Biochemist: The target is a CRISPR-associated protein from Bacillota: MERCFLNHTNHPSDRWGKEQMRAASSYGVVEDLPFPAVLPGWTTEQVDALAAAYAARILDREPAAVLCQGESCYVFSLVTRLKAAGIPVLAACSERRVREREDEAGNIIRESQFCFVQFRGY

The starting nanobody, numbered sequentially like the target, is: QVQLQESGGGLVQAGGSLRLSCAASGYTVSTNQMGWYRQAPGKEREFVAAINLLDITIYADSVKGRFTISRDNAKNTVYLQMNSLKPEDTAVYYCAAIRNDGGLVIYWGQGTQVTVSS

A model of the two together, with the target as the first chain:
Amino acid sequence: MERCFLNHTNHPSDRWGKEQMRAASSYGVVEDLPFPAVLPGWTTEQVDALAAAYAARILDREPAAVLCQGESCYVFSLVTRLKAAGIPVLAACSERRVREREDEAGNIIRESQFCFVQFRGY
Amino acid sequence: QVQLQESGGGLVQAGGSLRLSCAASGYTVSTNQMGWYRQAPGKEREFVAAINLLDITIYADSVKGRFTISRDNAKNTVYLQMNSLKPEDTAVYYCAAIRNDGGLVIYWGQGTQVTVSS
Repeated sequence: MERCFLNHTNHPSDRWGKEQMRAASSYGVVEDLPFPAVLPGWTTEQVDALAAAYAARILDREPAAVLCQGESCYVFSLVTRLKAAGIPVLAACSERRVREREDEAGNIIRESQFCFVQFRGY
Repeated sequence: QVQLQESGGGLVQAGGSLRLSCAASGYTVSTNQMGWYRQAPGKEREFVAAINLLDITIYADSVKGRFTISRDNAKNTVYLQMNSLKPEDTAVYYCAAIRNDGGLVIYWGQGTQVTVSS
């Protein structure tokens, strides 16, 4: 089994830019594990149980690193479990870049783009 | 367009069993999260059970051990097996398609009545 970079976010890896894909690929083969919907009405115990179930599945896969971003209570519980087991857990850091240009009518157009900068450890 | 059609409700005596079904169209059950909610008269709609694409399940404490959520991907259908029914389980049961797309969105079915007599 090849080691993988496990994408545990609601942003599928086939939609990533080249820089993010390159950074992730340095860890291993990129695999998606979609981020679960964490319902607002769930109790702390229910959210922790969900995180425990996902942690078990992730540990069984033995990934080189896990990218994890989403609902805060789930993320905290999951990251705590994965780090305790020695799995590197990361977040994607991006910045918004704004550029101005003039259209054919002379209007000033402001365009913004989120640009990947790095993965940062939890 | 997401459409959810519940069936299987009815009148049952306490201690009995019912199986609810939810047929989905415009929404793929196998790759998404599904759930069941219920609403008794004069009460707020409450969570009953959910199942996600990895078959991980979560239950409300009040139904744990008695209810089982499951799915049949070939039929694009979700089930709720309800055993050891109690009068307090009386409610309209709603199927829910749960999407996490920049925020949580829930699509509801029309509901099916479950009445548990003592």

Every structure and change in binding here is a computational prediction rather than an experimental observation.

The first candidate swaps the nanobody's Asn100 to His and Gly102 to Leu, in CDR3. What happens?

Structural biologist: Asn100 rests on the target's Ala37, and Gly102 grazes its Asn10. Computed binding goes down. His100 only skims the target's loops, Leu102 finds no lasting partner, and the nanobody's Leu104 loses Ala37, Leu39 and Pro40. The added bulk may displace CDR3.

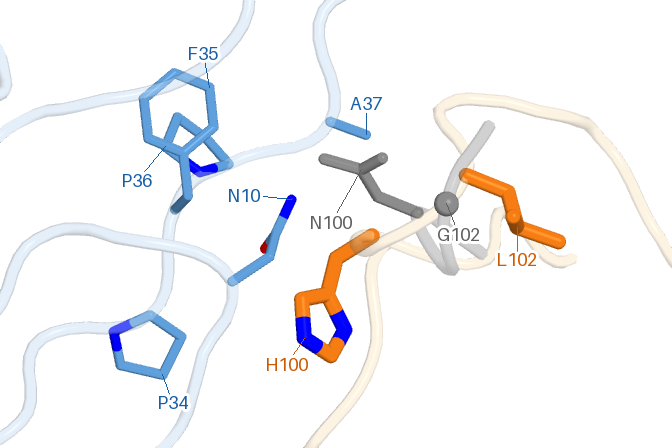
Asn100 to His and Gly102 to Leu near the target's Asn10 and Pro34 through Ala37, with old side chains gray, new ones orange and target residues blue. Each close-up shows one of several predicted models, with close polar atoms joined by dashes; the description keeps to bonds found in a majority of the models.

Biochemist: What about Leu53 to Ala, in CDR2?

Structural biologist: Leu53 leans on the target's Pro34. The predicted effect is neutral. Alanine makes no steady contact, so the leucine probably contributes little. The starting design remains the parent sequence.

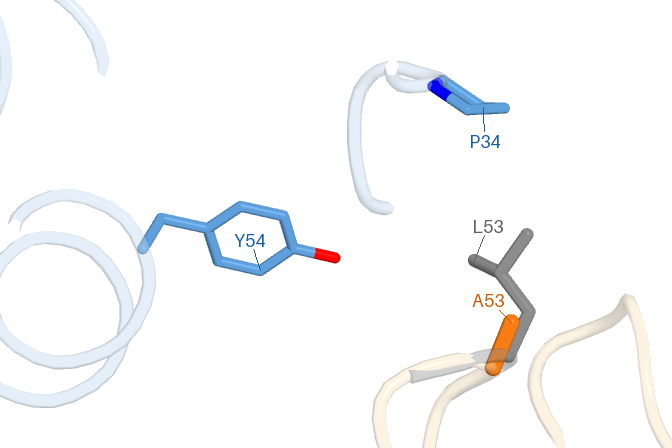
Leu53 to Ala beside the target's Pro34 and Tyr54.

Biochemist: And Asn52 to Val with Tyr59 to Pro?

Structural biologist: In CDR2, Asn52 hydrogen-bonds to the target's Tyr54, and the backbone of Tyr59 to its Gln46. The pair is computed to be favorable and enters the parent sequence. Val52 packs against Tyr54, while Pro59 keeps the backbone bond. Nonpolar packing may suit that aromatic ring, and proline may stiffen the backbone, but their effects cannot be separated.

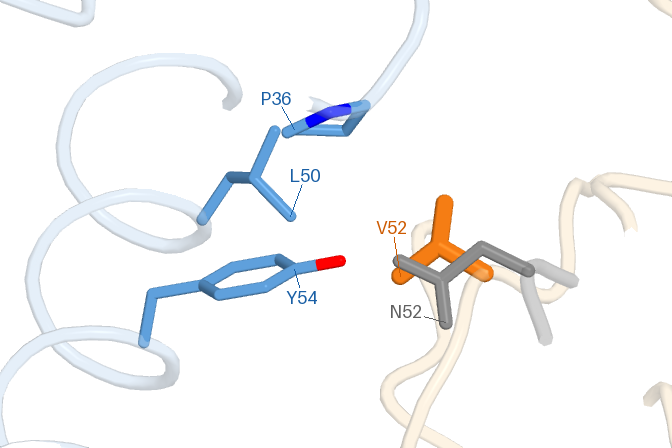
Asn52 to Val among the target's Pro36, Leu50 and Tyr54.

Biochemist: How do Ile56 to Leu and Ile58 to Arg fare together?

Structural biologist: These CDR2 isoleucines cover a largely helical patch of the target: Ile56 meets Ala53, Tyr54 and Arg57, and Ile58 meets Trp42, Gln46 and Leu50. The predicted effect is strongly negative. No reliable binding arrangement emerges, so the reason is uncertain, though a long, charged arginine seems ill suited to this mostly hydrophobic surface.

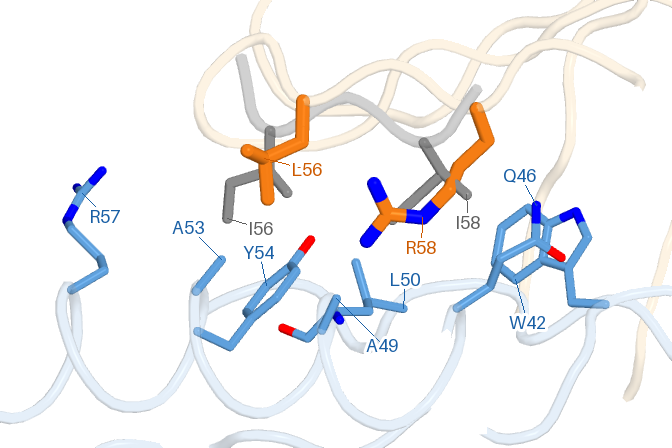
Ile56 to Leu and Ile58 to Arg with the target's Trp42, Gln46, Leu50, Ala53, Tyr54 and Arg57.

Biochemist: Suppose we swap Leu54 to Ile and Ile58 to Thr.

Structural biologist: Leu54, in CDR2, touches the target's Leu33 and Arg57, with a backbone hydrogen bond to the latter; Ile58 spans Trp42, Gln46 and Leu50. Computed binding goes down sharply. Ile54 keeps those contacts and adds the target's Tyr54, but Thr58 retains only Gln46. Lost hydrophobic packing at 58 is the likelier cause.

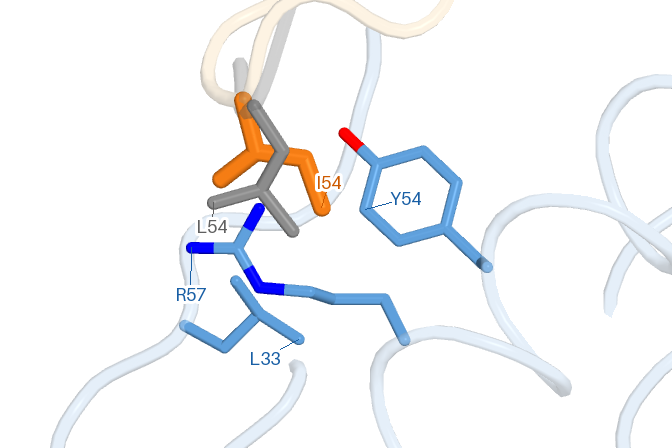
Leu54 to Ile beside the target's Leu33, Tyr54 and Arg57.

Biochemist: What does Ile58 to Val do alone?

Structural biologist: Ile58 sits against the target's Trp42, Gln46 and Leu50. Computed binding goes up, and Val58 joins the parent sequence. Valine keeps all three partners, while the nanobody's Val52 gains Pro36 and its Asn100 gains Ala37. Shedding one carbon while staying nonpolar may let the surfaces settle closer.

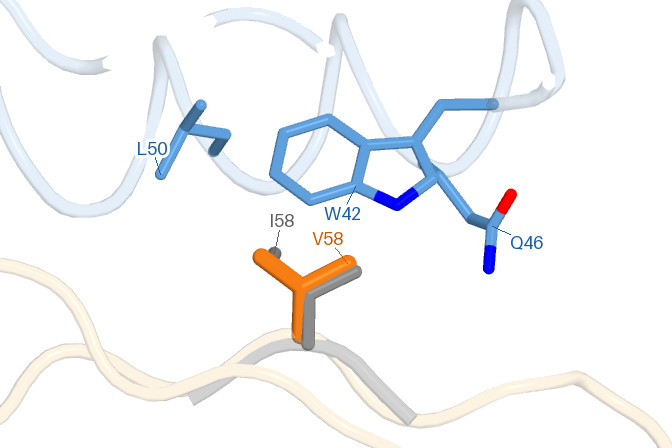
Ile58 to Val against the target's Trp42, Gln46 and Leu50.

Biochemist: What about Leu54 to Gly with Leu104 to Asp?

Structural biologist: Leu54 contacts the target's Leu33 and Arg57, and Leu104 its Leu39 and Pro40. This candidate is computed to be unfavorable. Gly54 keeps only the backbone bond to Arg57, and Asp104 has no steady partner. Both swaps remove hydrophobic packing, so either could be responsible.

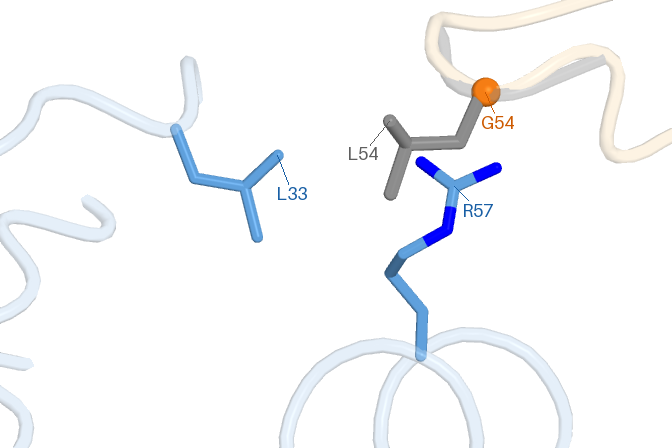
Leu54 to Gly near the target's Leu33 and Arg57.

Biochemist: And Val52 to Ile with Leu54 to Val?

Structural biologist: Val52 lies against the target's Pro36 and Tyr54, and Leu54 against its Leu33 and Arg57. The predicted effect is heavily negative. Ile52 trades Tyr54 for Leu50, Val54 loses its hold, and the nanobody's Leu53 moves from Pro34 to Leu33 and Tyr54. Extra bulk at 52, shorter reach at 54, or both may unseat CDR2.

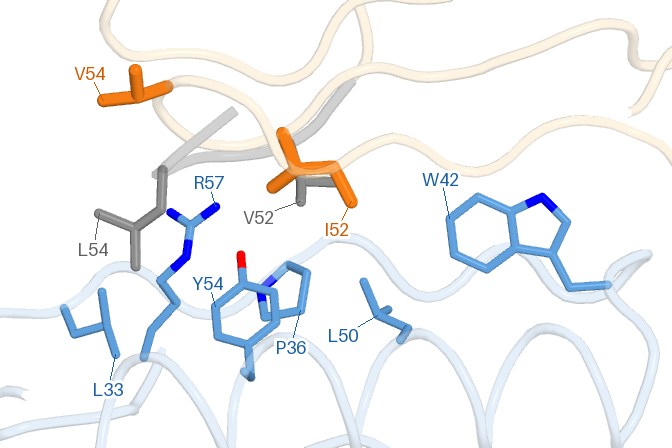
Val52 to Ile and Leu54 to Val with the target's Leu33, Pro36, Leu50, Tyr54 and Arg57.

Biochemist: How about Leu53 to Ile with Val58 to Leu?

Structural biologist: Leu53 touches the target's Pro34, and Val58 its Trp42, Gln46 and Leu50. Computed binding goes down. Ile53 keeps Pro34, but Leu58 misses Leu50, and the backbone bond from the nanobody's Pro59 to Gln46 disappears. Leucine's shape may fit poorly at 58, though neither swap is isolated.

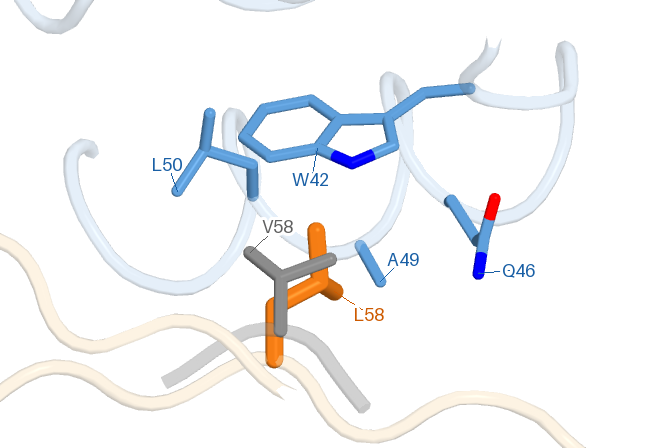
Val58 to Leu with the target's Trp42, Gln46, Ala49 and Leu50.

Biochemist: What happens with Ile56 to Trp?

Structural biologist: Ile56 rests on the target's Ala53 and Tyr54. The swap is computed to be highly unfavorable. Tryptophan lies along the helix on Ala49, Leu50 and Ala53, while the nanobody's Leu54 loses its backbone bond to Arg57 and Val52 loses Pro36. The large ring probably pushes CDR2 out of position.

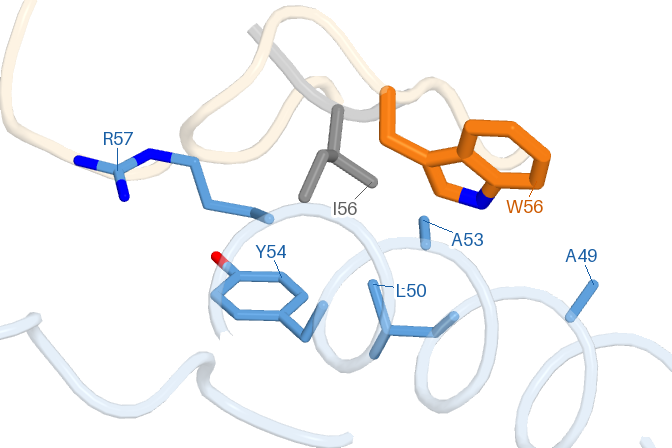
Ile56 to Trp along the target's Ala49, Leu50, Ala53, Tyr54 and Arg57.

Biochemist: And Leu54 to Ile by itself?

Structural biologist: Leu54 packs against the target's Leu33 and Arg57. Computed binding is essentially unchanged, so the parent sequence keeps leucine. Isoleucine exchanges Leu33 for Tyr54 and preserves both the packing and the bond with Arg57. That tolerance points to Thr58 as the problem in the earlier pair.

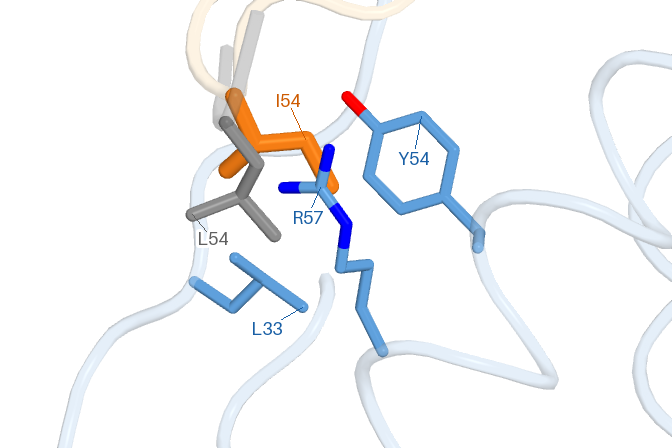
Leu54 to Ile with the target's Leu33, Tyr54 and Arg57.

Biochemist: What does Leu53 to Ala do in the current parent sequence?

Structural biologist: Leu53 still touches the target's Pro34. The predicted effect is positive, and the swap is carried forward. Alanine now packs against Pro34 and Tyr54, and its backbone hydrogen-bonds to Tyr54. Since this swap was neutral before, the intervening changes at 52, 58 and 59 may position the loop so that a small residue can tuck in.

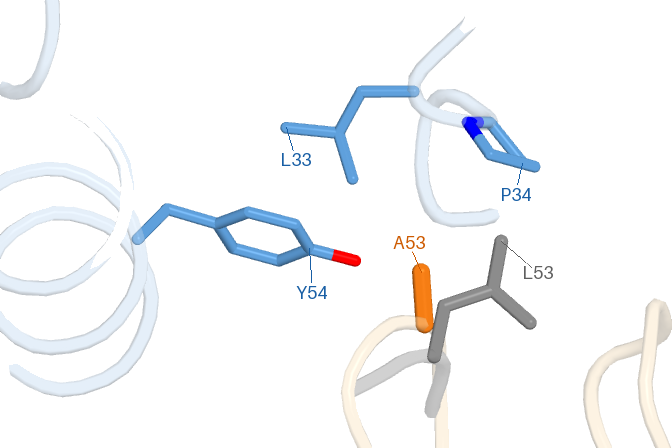
Leu53 to Ala beside the target's Leu33, Pro34 and Tyr54.

Biochemist: Consider Val52 to Ser with Leu104 to Ser.

Structural biologist: Val52 meets the target's Pro36 and Tyr54, and Leu104 its Leu39 and Pro40. Computed binding goes down. Ser52 touches and hydrogen-bonds to Tyr54 but gives up Pro36, Ser104 makes no lasting contact, and the nanobody's Ala53 loses its contacts. One new hydrogen bond apparently cannot offset those combined losses.

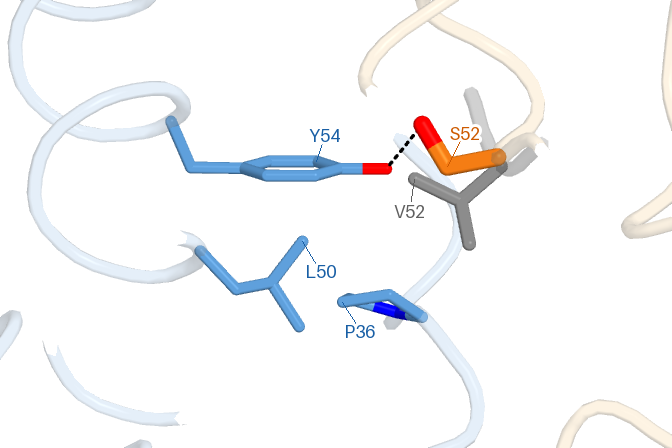
Val52 to Ser near the target's Pro36, Leu50 and Tyr54.

Biochemist: How does Ile56 to Trp fare with alanine at 53?

Structural biologist: Ile56 again covers the target's Ala53 and Tyr54. The predicted effect is strongly negative. Tryptophan takes the same place on Ala49, Leu50 and Ala53, and the nanobody's own Ala53 loses its packing and bond with Tyr54. The ring seems too bulky in both settings.

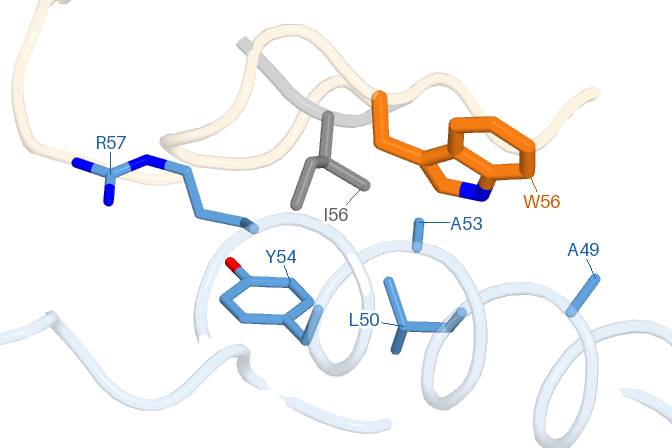
Ile56 to Trp beside the target's Ala49, Leu50, Ala53, Tyr54 and Arg57.

Biochemist: What about Val52 to Phe?

Structural biologist: Val52 nestles against the target's Pro36 and Tyr54. Computed binding goes down steeply. Phenylalanine also reaches Trp42 and Leu50, but the nanobody's framework residue Phe47 loses Leu39, and its Ala53 loses Pro34 and the bond to Tyr54. The ring likely gains contacts by wedging its neighbors away.

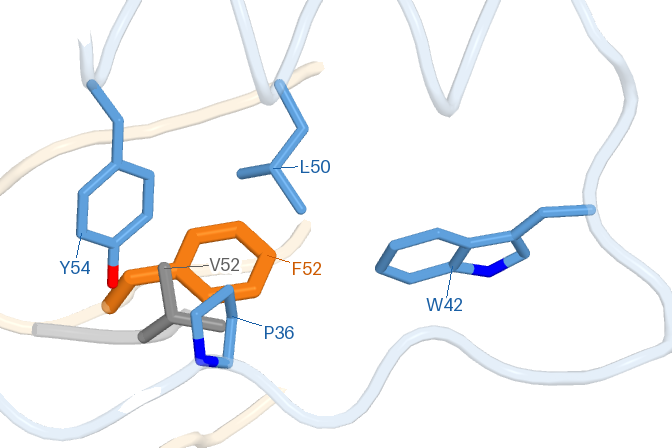
Val52 to Phe among the target's Pro36, Trp42, Leu50 and Tyr54.

Biochemist: And Val52 to Tyr?

Structural biologist: This replaces the same valine on the target's Pro36 and Tyr54, and is computed to be very unfavorable. Tyrosine makes the same contacts as phenylalanine, with the same losses at the nanobody's Phe47 and Ala53, despite some added CDR3 packing. Ring size is the probable shared problem.

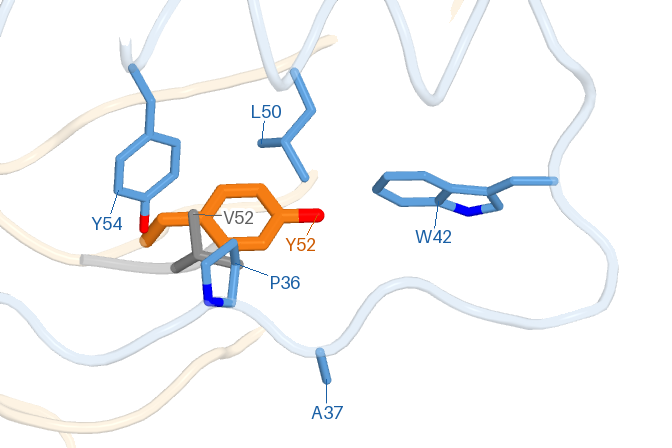
Val52 to Tyr among the target's Pro36, Ala37, Trp42, Leu50 and Tyr54.

Biochemist: What comes of Leu54 to Glu?

Structural biologist: Leu54 lies against the target's Leu33 and Arg57 and bonds to the latter through its backbone. The predicted effect is negative. Glutamate finds no steady partner; instead the nanobody's Asp55 forms a salt bridge with Arg57, while its Ala53 loses contact. Nonpolar packing at 54 seems worth more than that charge pairing.

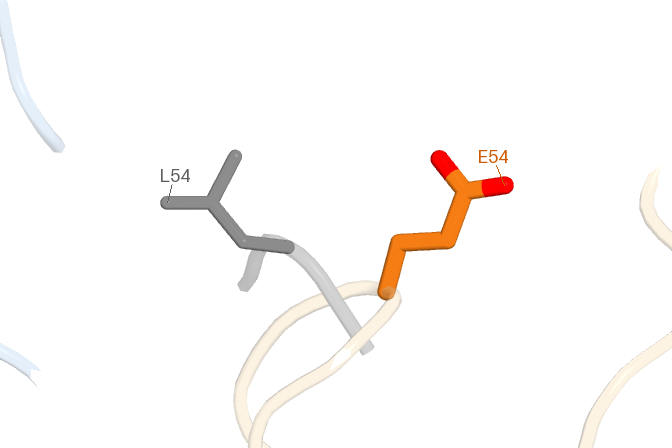
Leu54 to Glu, with the old nanobody overlaid on the new pose and no target residue within drawing range.

Biochemist: And Gln33 to Leu with Val58 to Met?

Structural biologist: Gln33, in CDR1, touches the target's Ala37 and hydrogen-bonds to its backbone; Val58 contacts Trp42, Gln46 and Leu50. Computed binding goes down by a wide margin. Leucine cannot form that bond and shifts to Leu39. Met58 keeps valine's partners, but the nanobody's Val52 loses Pro36, and its Ala53 loses Pro34 and the bond to Tyr54. The missing polar anchor, methionine's length, or both could explain this.

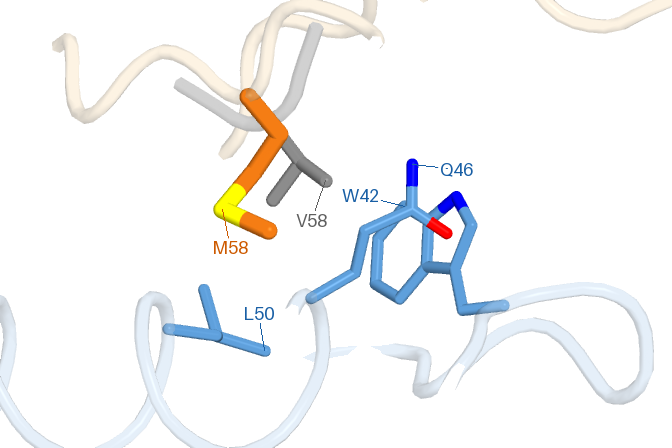
Val58 to Met against the target's Trp42, Gln46 and Leu50.

Biochemist: Which design comes out best overall?

Structural biologist: The one carrying Asn52 to Val, Leu53 to Ala, Ile58 to Val and Tyr59 to Pro. Its predicted binding is far better than at the start, and its interface is modelled with confidence: QVQLQESGGGLVQAGGSLRLSCAASGYTVSTNQMGWYRQAPGKEREFVAAIVALDITVPADSVKGRFTISRDNAKNTVYLQMNSLKPEDTAVYYCAAIRNDGGLVIYWGQGTQVTVSS

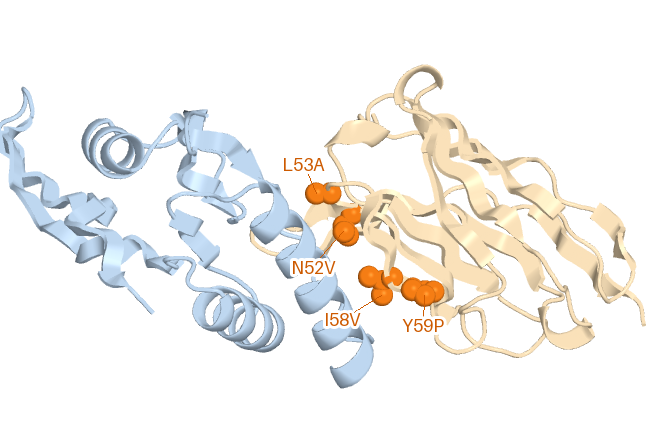
The whole final complex, with the target pale blue, the nanobody pale orange and side chains differing from the start as orange spheres.

Biochemist: So what does this target want from a binder?

Structural biologist: The predictions favor a compact, nonpolar CDR2: valine at 52 against the target's Pro36 and Tyr54, valine at 58 against Trp42, Gln46 and Leu50, and, in that setting, alanine at 53. Leucine or isoleucine suits 54, beside Arg57, and isoleucine suits 56, on the helix. Backbone hydrogen bonds from 53, 54 and Pro59 reach the target's Tyr54, Arg57 and Gln46.

Outside CDR2, the favored design keeps Gln33 and Asn100 on the target's Ala37, Phe47 on Leu39 and Trp42, and Leu104 on Leu39 and Pro40, though none is varied alone. The predictions argue most clearly against aromatic rings at 52, tryptophan at 56 and glutamate at 54. On the weaker evidence of paired swaps, they also discourage polar or longer side chains at 58 and polar ones at 104.